Designing a minibinder against a Pseudomonas STAS domain protein

The target is a STAS domain-containing protein from Pseudomonas. Its binding site is a mostly helical surface, with nonpolar side chains lying among polar and charged ones.

Target sequence: MSEIHSREEAGRFIAAVQGELNIYSAAQLKDELLAVLGGHQQLDIDLGGVEDFDSSGVQILLMLKREAQRQGRSLTFTQHAPSVREVLDLLNLVAELGDPLVIPLDAAGDRP

The starting binder, a minibinder of 89 residues: MSYDEFLKEEGFLVFPEEDPRGFAAFKRMVERAVEAGSDEERARAIREVIREEGLDYPEEERVVYIRLAIFAAKKYLERERRRRRGASQ

Predicted starting complex, target first:
Amino acid sequence: MSEIHSREEAGRFIAAVQGELNIYSAAQLKDELLAVLGGHQQLDIDLGGVEDFDSSGVQILLMLKREAQRQGRSLTFTQHAPSVREVLDLLNLVAELGDPLVIPLDAAGDRP
Amino acid sequence: MSYDEFLKEEGFLVFPEEDPRGFAAFKRMVERAVEAGSDEERARAIREVIREEGLDYPEEERVVYIRLAIFAAKKYLERERRRRRGASQ
């Protein structure tokens, strides 16, 4: 079971993913998250409720990041659950898809 | 097991109908990465597939595909090693 719970916090729009972000939920969540992205100039995707994550989930995060860049929208992934962090560490994709607040390579507002 | 079956079972290729050329290219990336002897050689082989297929990915997207293909290749090789060890009992 996978759900998206939207909220607004301190002027930021947040879409929280609850449950599975994996091969079994990929098609549903891809469509739903892309729709949410298309409706907002700024979006935080809260990954704190993700209970299971795999390479299909990685592909969804990549597709969202690509689409946000294509549309000129602000997208941030936040609150990475242990399930997400384990996979990103395993794939060495923390710099690309990790939480910017905990990524050592992105510390202190580097790069243009 | 075919690369196609392996990749689908392991969740590496979930949207083939959205990008059929990309799906076929990723399968070739994994095949070439399986044949290479080091991660440096794997990355080089995968970038060659991207070039040969005319895939116009931004660099950060290429990095994700390269790392997914290398990971898939290593997982495939480990599965093959377990199978060979079991078969040589």

Nobody has measured binding here; every structure and outcome is a computer prediction. Each variant makes one or more swaps in the parent sequence, meaning the best binder so far.

1. Problem: If we swap R to F at position 67, does the binder's predicted hold on the target change? Solution: Yes, it loses hold. R67, on binder helix 4, hydrogen-bonds to the backbone of target N92 and rests against N92 and L93. The variant has no reliable placement, perhaps because phenylalanine's side chain cannot donate that bond.

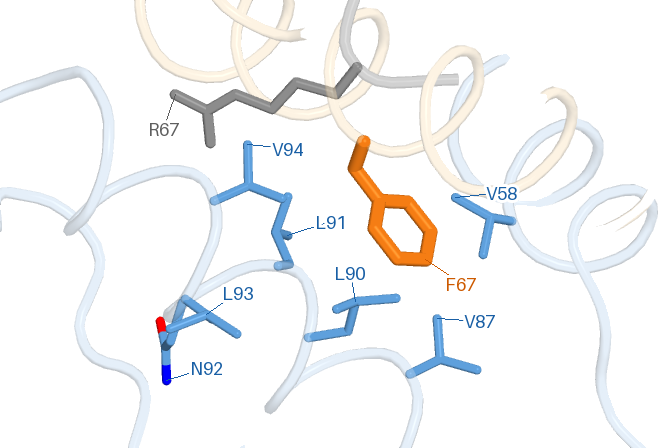
R to F at position 67 near target L91, N92 and L93, with the old side chain gray, the new one orange and target residues blue. Dashes in these pictures mark polar contacts in a single prediction; the text follows the consensus of the predictions, so the two can differ.

2. Problem: Say we engineer G to A at position 11. Gain, loss, or no real change in predicted binding? Solution: Loss. The backbone of this loop glycine hydrogen-bonds to target S55, S56 and Q59. With alanine, the binder's position becomes uncertain. So close an approach may leave no room for a methyl group.

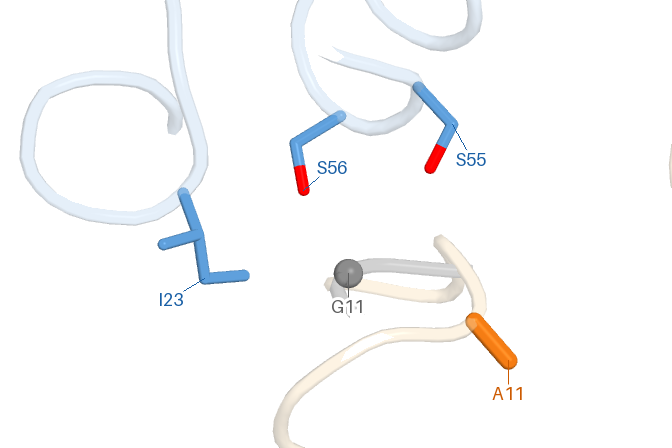
G to A at position 11, with target I23, S55 and S56.

3. Problem: Does F to S at position 12 enhance predicted binding? Solution: No, it reduces it. Binder F12 lies against target S55 while its backbone bonds to Q59, and the variant finds no convincing fit. Serine has the same backbone groups, so the missing ring is the likely cause.

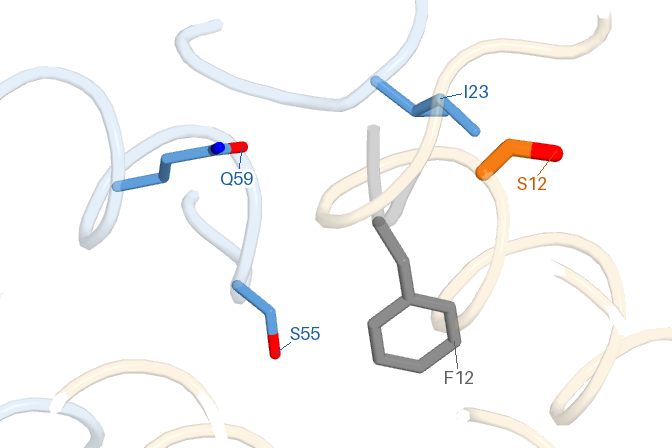
F to S at position 12, with target I23, S55 and Q59.

4. Problem: Tell me if E to L at position 60 compromises predicted binding. Solution: No, binding is intact, at about the same level. On helix 4, E60 leans on target K65, whereas leucine also reaches L62 and E96. The added contact may just offset the lost charge. The swap is not kept.

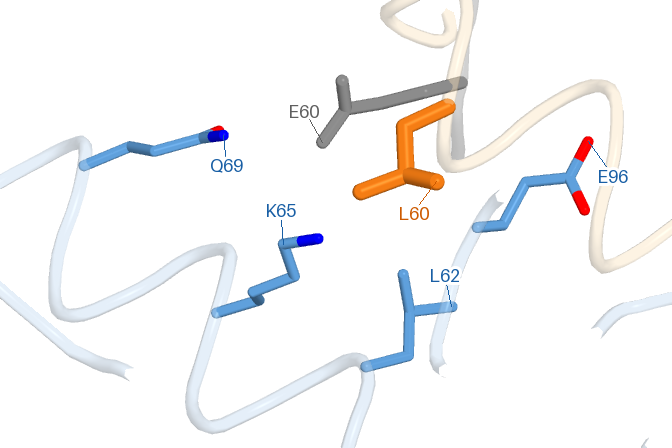
E to L at position 60, with target L62, K65 and E96.

5. Problem: What would you expect F to T at position 71 to do to binding strength? Solution: Probably weaken it. F71, further along helix 4, covers target L90 and L91. The variant cannot be placed with confidence, and threonine is plausibly too short and polar for those leucines.

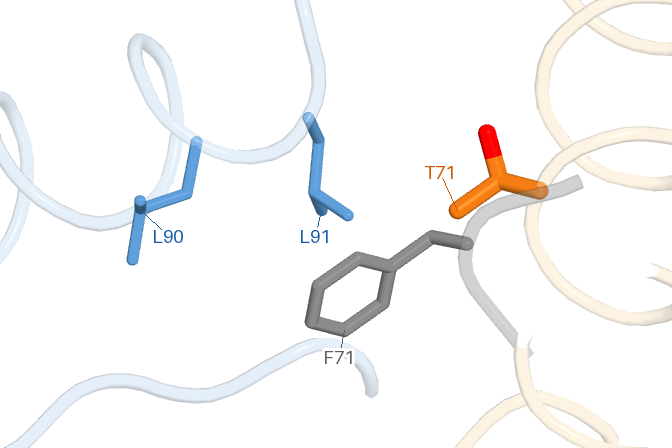
F to T at position 71, with target L90 and L91.

6. Problem: Is F to Y at position 71 a gain-of-affinity swap? Solution: No, predicted affinity is essentially unchanged. Tyrosine meets target L90 and L91 as phenylalanine does, suggesting that the ring matters and the hydroxyl adds little. The parent keeps F71.

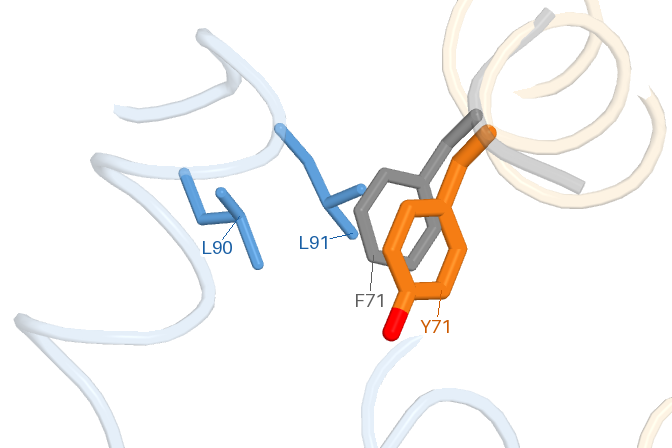
F to Y at position 71, with target L90 and L91.

7. Problem: If we swap F to E at position 15, E to Q at 18 and E to D at 61, does the modelled hold change? Solution: Yes, it loosens. In the parent, loop residue F15 nestles among target A26, A27, K30, I60 and M63. Binder E18 forms a salt bridge with target K30, and E61 forms one with R66 while touching L62. The variant has no dependable pose. Burying a charge at 15 looks costly, but the swaps cannot be judged separately.

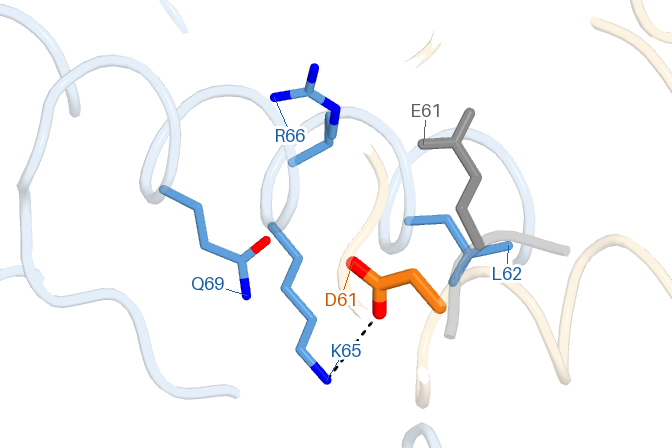
E to D at position 61, with target L62, K65 and R66.

8. Problem: Say we engineer E to D at position 9, E to Q at 18 and F to M at 71. Predicted gain, loss, or no real change? Solution: Loss. Binder E9, on helix 1, only grazes target I23. The other swaps remove the charge facing target K30 and the ring over L90 and L91. Any of these could explain why the binding arrangement becomes doubtful.

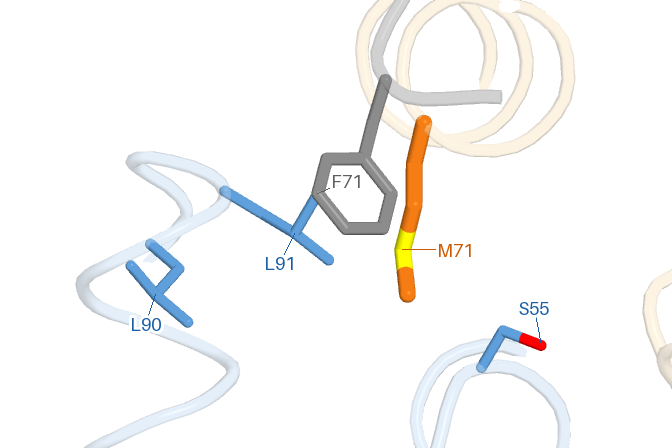
F to M at position 71, with target S55, L90 and L91.

9. Problem: Does L to Y at position 13 enhance predicted binding? Solution: Yes, it does. Either side chain merely brushes target Q59, so direct contact does not explain the gain. The loop may settle differently, since binder V14 now meets Q59 and E10 loses its backbone bond to target S55. This variant becomes the parent sequence.

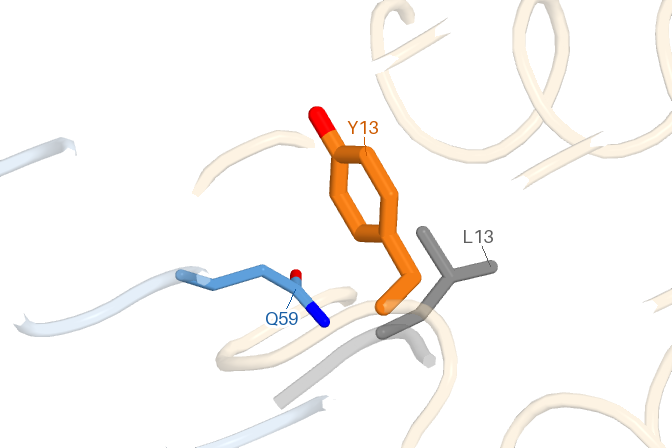
L to Y at position 13, with target Q59.

10. Problem: Tell me if G to A at position 11 compromises predicted binding in this new parent. Solution: Yes, it is compromised. Glycine's backbone bonds to target S55, S56 and Q59 give way to faint contact with S55 and Q59, again suggesting too little room for a side chain.

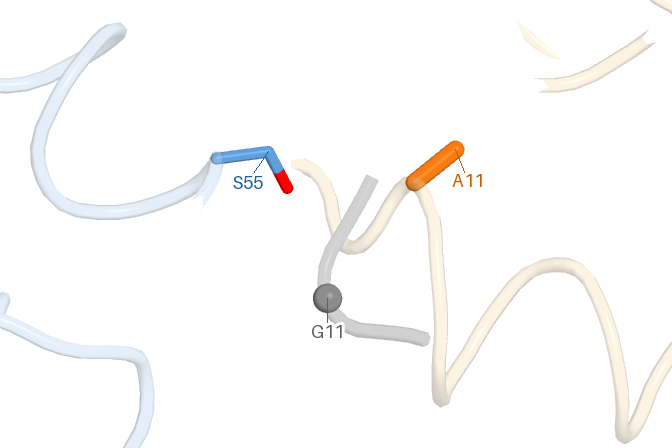
G to A at position 11 beside target S55, with the old binder laid onto the new pose.

11. Problem: What would you expect from E to L at position 60, V to I at 63 and S to P at 88? Solution: Probably much stronger binding. Position 60 trades this parent's salt bridge with target K65 for packing against L62, K65 and E96. Binder I63 touches target E96 as valine does, and position 88 has no lasting contact either way. Leucine alone was neutral earlier, so no single swap earns the credit. All three enter the parent sequence.

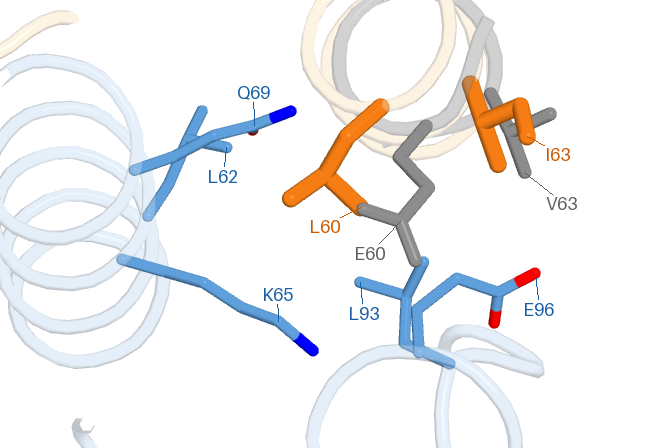
E to L at position 60 and V to I at 63, with target L62, K65 and E96.

12. Problem: Do E to H at position 10, F to R at 15 and R to T at 67 together raise affinity? Solution: No, predicted affinity falls sharply, leaving no trustworthy pose. Binder E10 only skims target I23 and S55. However, F15 fills a largely nonpolar patch, and R67 now pairs with target E96 besides bonding to N92. Losing either could be responsible.

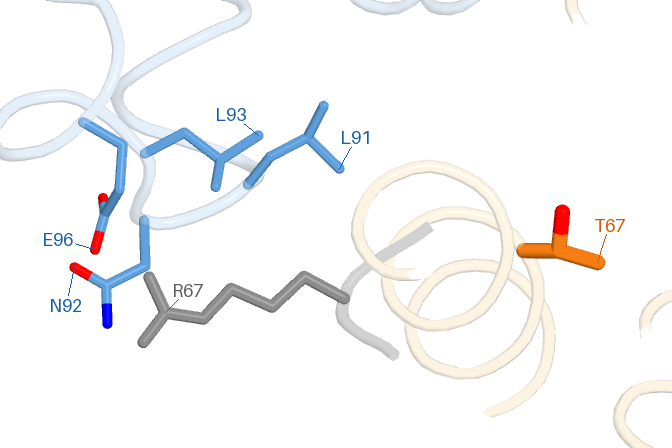
R to T at position 67 near target N92, L93 and E96, with the variant laid onto the earlier design's pose.

13. Problem: If we swap F to D at position 12, E to R at 61 and Y to H at 65, does the predicted hold differ? Solution: Yes, it is far weaker, and the placement is unreliable. The parent sets F12 against target S55, E61 against R66 and Y65 against L62. Arginine at 61 could repel target R66, though the other swaps may share the blame.

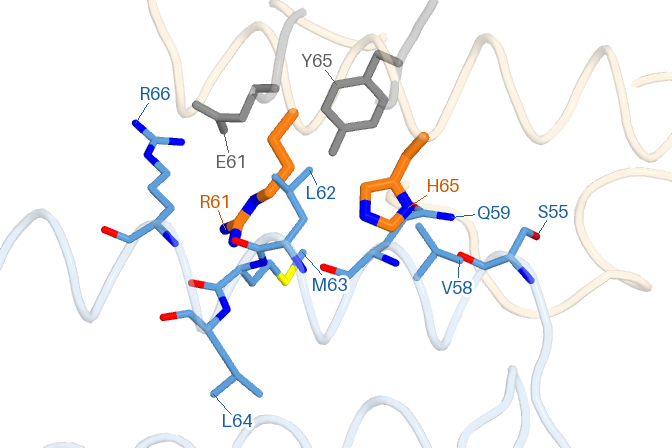
E to R at position 61 and Y to H at 65 near target L62 and R66, with the variant laid onto the earlier design's pose.

14. Problem: Say we engineer L to F at position 68. Predicted gain, loss, or no real change? Solution: A large loss. On helix 4, L68 touches target S55, Q59 and L91, and phenylalanine keeps these and adds V58. The contacts alone do not explain the drop, although the ring may crowd a snug space.

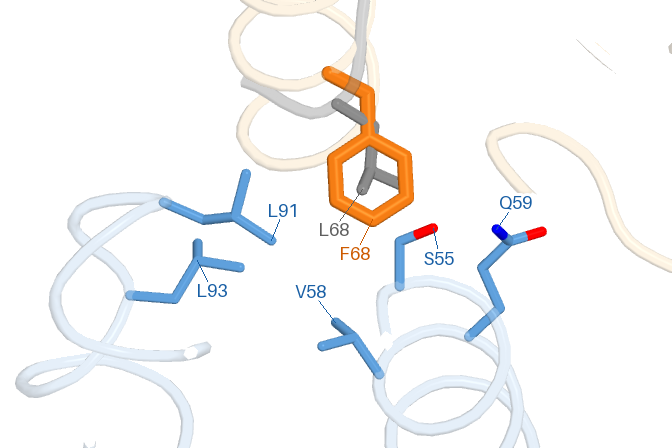
L to F at position 68, with target S55, V58, Q59 and L91.

15. Problem: Does L to A at position 60 enhance predicted binding? Solution: No, it greatly reduces it. Leucine spans target L62, K65 and E96, while alanine scarcely reaches E96. Binder V64 and L68 pick up contacts with target E96 and V58, respectively, apparently without compensating. This position seems to need a longer side chain.

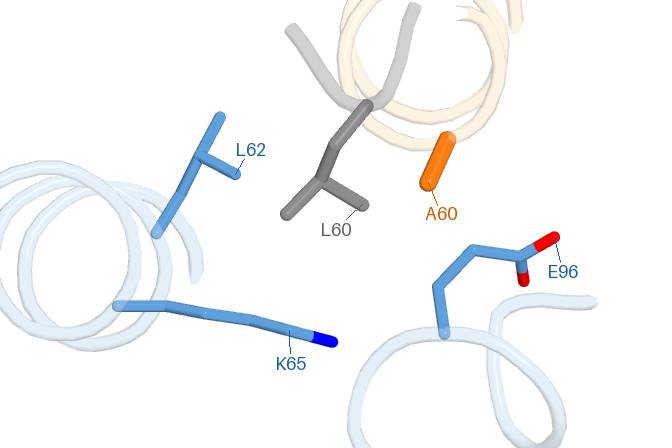
L to A at position 60, with target L62, K65 and E96.

16. Problem: Tell me if P to T at position 58 compromises predicted binding. Solution: It doesn't; it strengthens it. The loop proline makes no consistent contact, whereas threonine rests on target R66, and the backbone of binder D56 gains a hydrogen bond to R66. Removing proline's rigid ring may let the loop approach. This variant becomes the parent sequence.

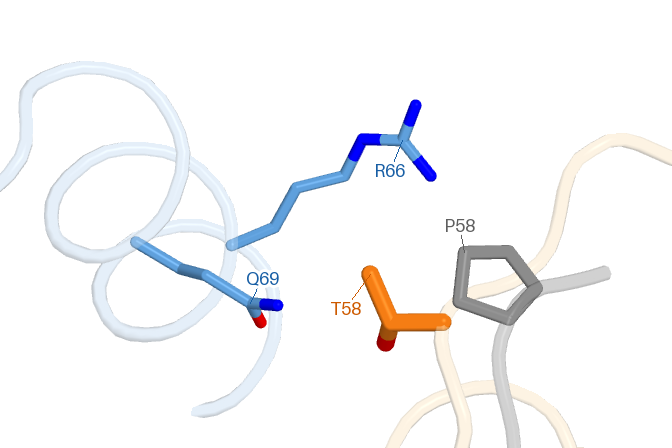
P to T at position 58, with target R66 and Q69.

17. Problem: What would you expect R to L at position 67 to do to binding? Solution: Probably weaken it greatly. Arginine's links to target N92, L93 and E96 vanish, and the binder shifts, leaving leucine against I103. Binder V64 and L68 gain contacts, but G11 loses its bonds to target S55 and Q59, and F12 leaves S55. Arginine's polar tip seems to help position the whole binder.

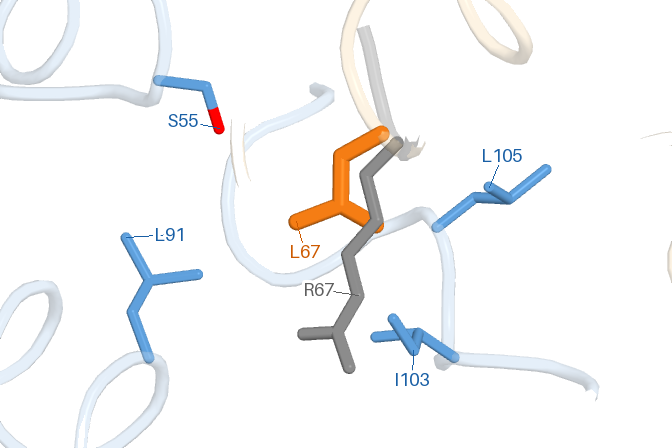
R to L at position 67 near target L91, I103 and L105, with the old binder laid onto the new pose.

18. Problem: Do F to P at position 15, F to H at 71 and R to S at 85 together raise affinity? Solution: No, predicted affinity drops steeply. Proline abandons the patch around target I60 and M63, histidine still meets L90 and L91, and position 85 stays out of steady contact. Binder Y13 gains contacts with target I23 and S56, but G11 and F12 lose their bonds to Q59. The vacated patch is a plausible cause, though not an isolated one.

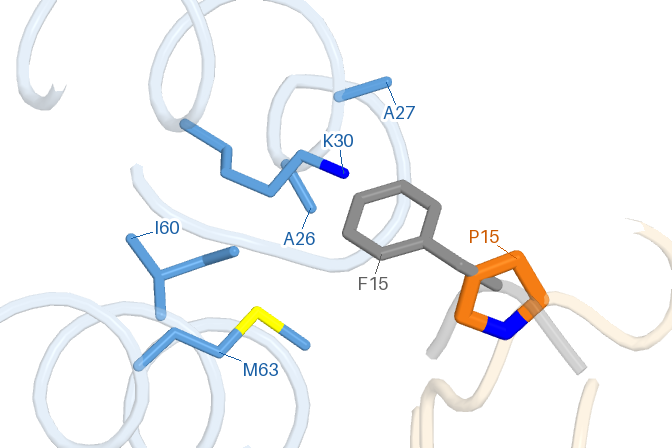
F to P at position 15, with target A26, A27, K30, I60 and M63.

The best design is variant 16, which carries Y13, T58, L60, I63 and P88. It is predicted to bind far better than the start, with a confidently modelled interface.

Final sequence: MSYDEFLKEEGFYVFPEEDPRGFAAFKRMVERAVEAGSDEERARAIREVIREEGLDYTELERIVYIRLAIFAAKKYLERERRRRRGAPQ

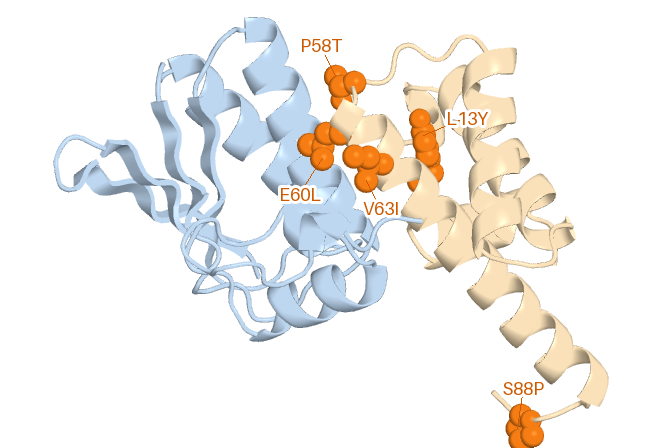
The whole final complex, with the target pale blue, the binder pale orange and side chains that differ from the start as orange spheres.

The predictions favor a binder that grips with both a loop and a helix. In the loop, they favor glycine at 11, with its backbone against target S55, S56 and Q59, and phenylalanine at 12. F15 in the nonpolar patch and the salt bridges from binder E18 and E61 to target K30 and R66 also look worth keeping, though they are only ever changed alongside other swaps. Tyrosine is preferred to leucine at 13, and threonine to proline at 58.

Along helix 4, they favor leucine over alanine at 60, arginine at 67 to engage target N92 and E96, leucine at 68, and phenylalanine or tyrosine at 71 over target L90 and L91. They argue against alanine at 11, small polar residues at 12 or 71, nonpolar replacements at 67 and a bulky ring at 68.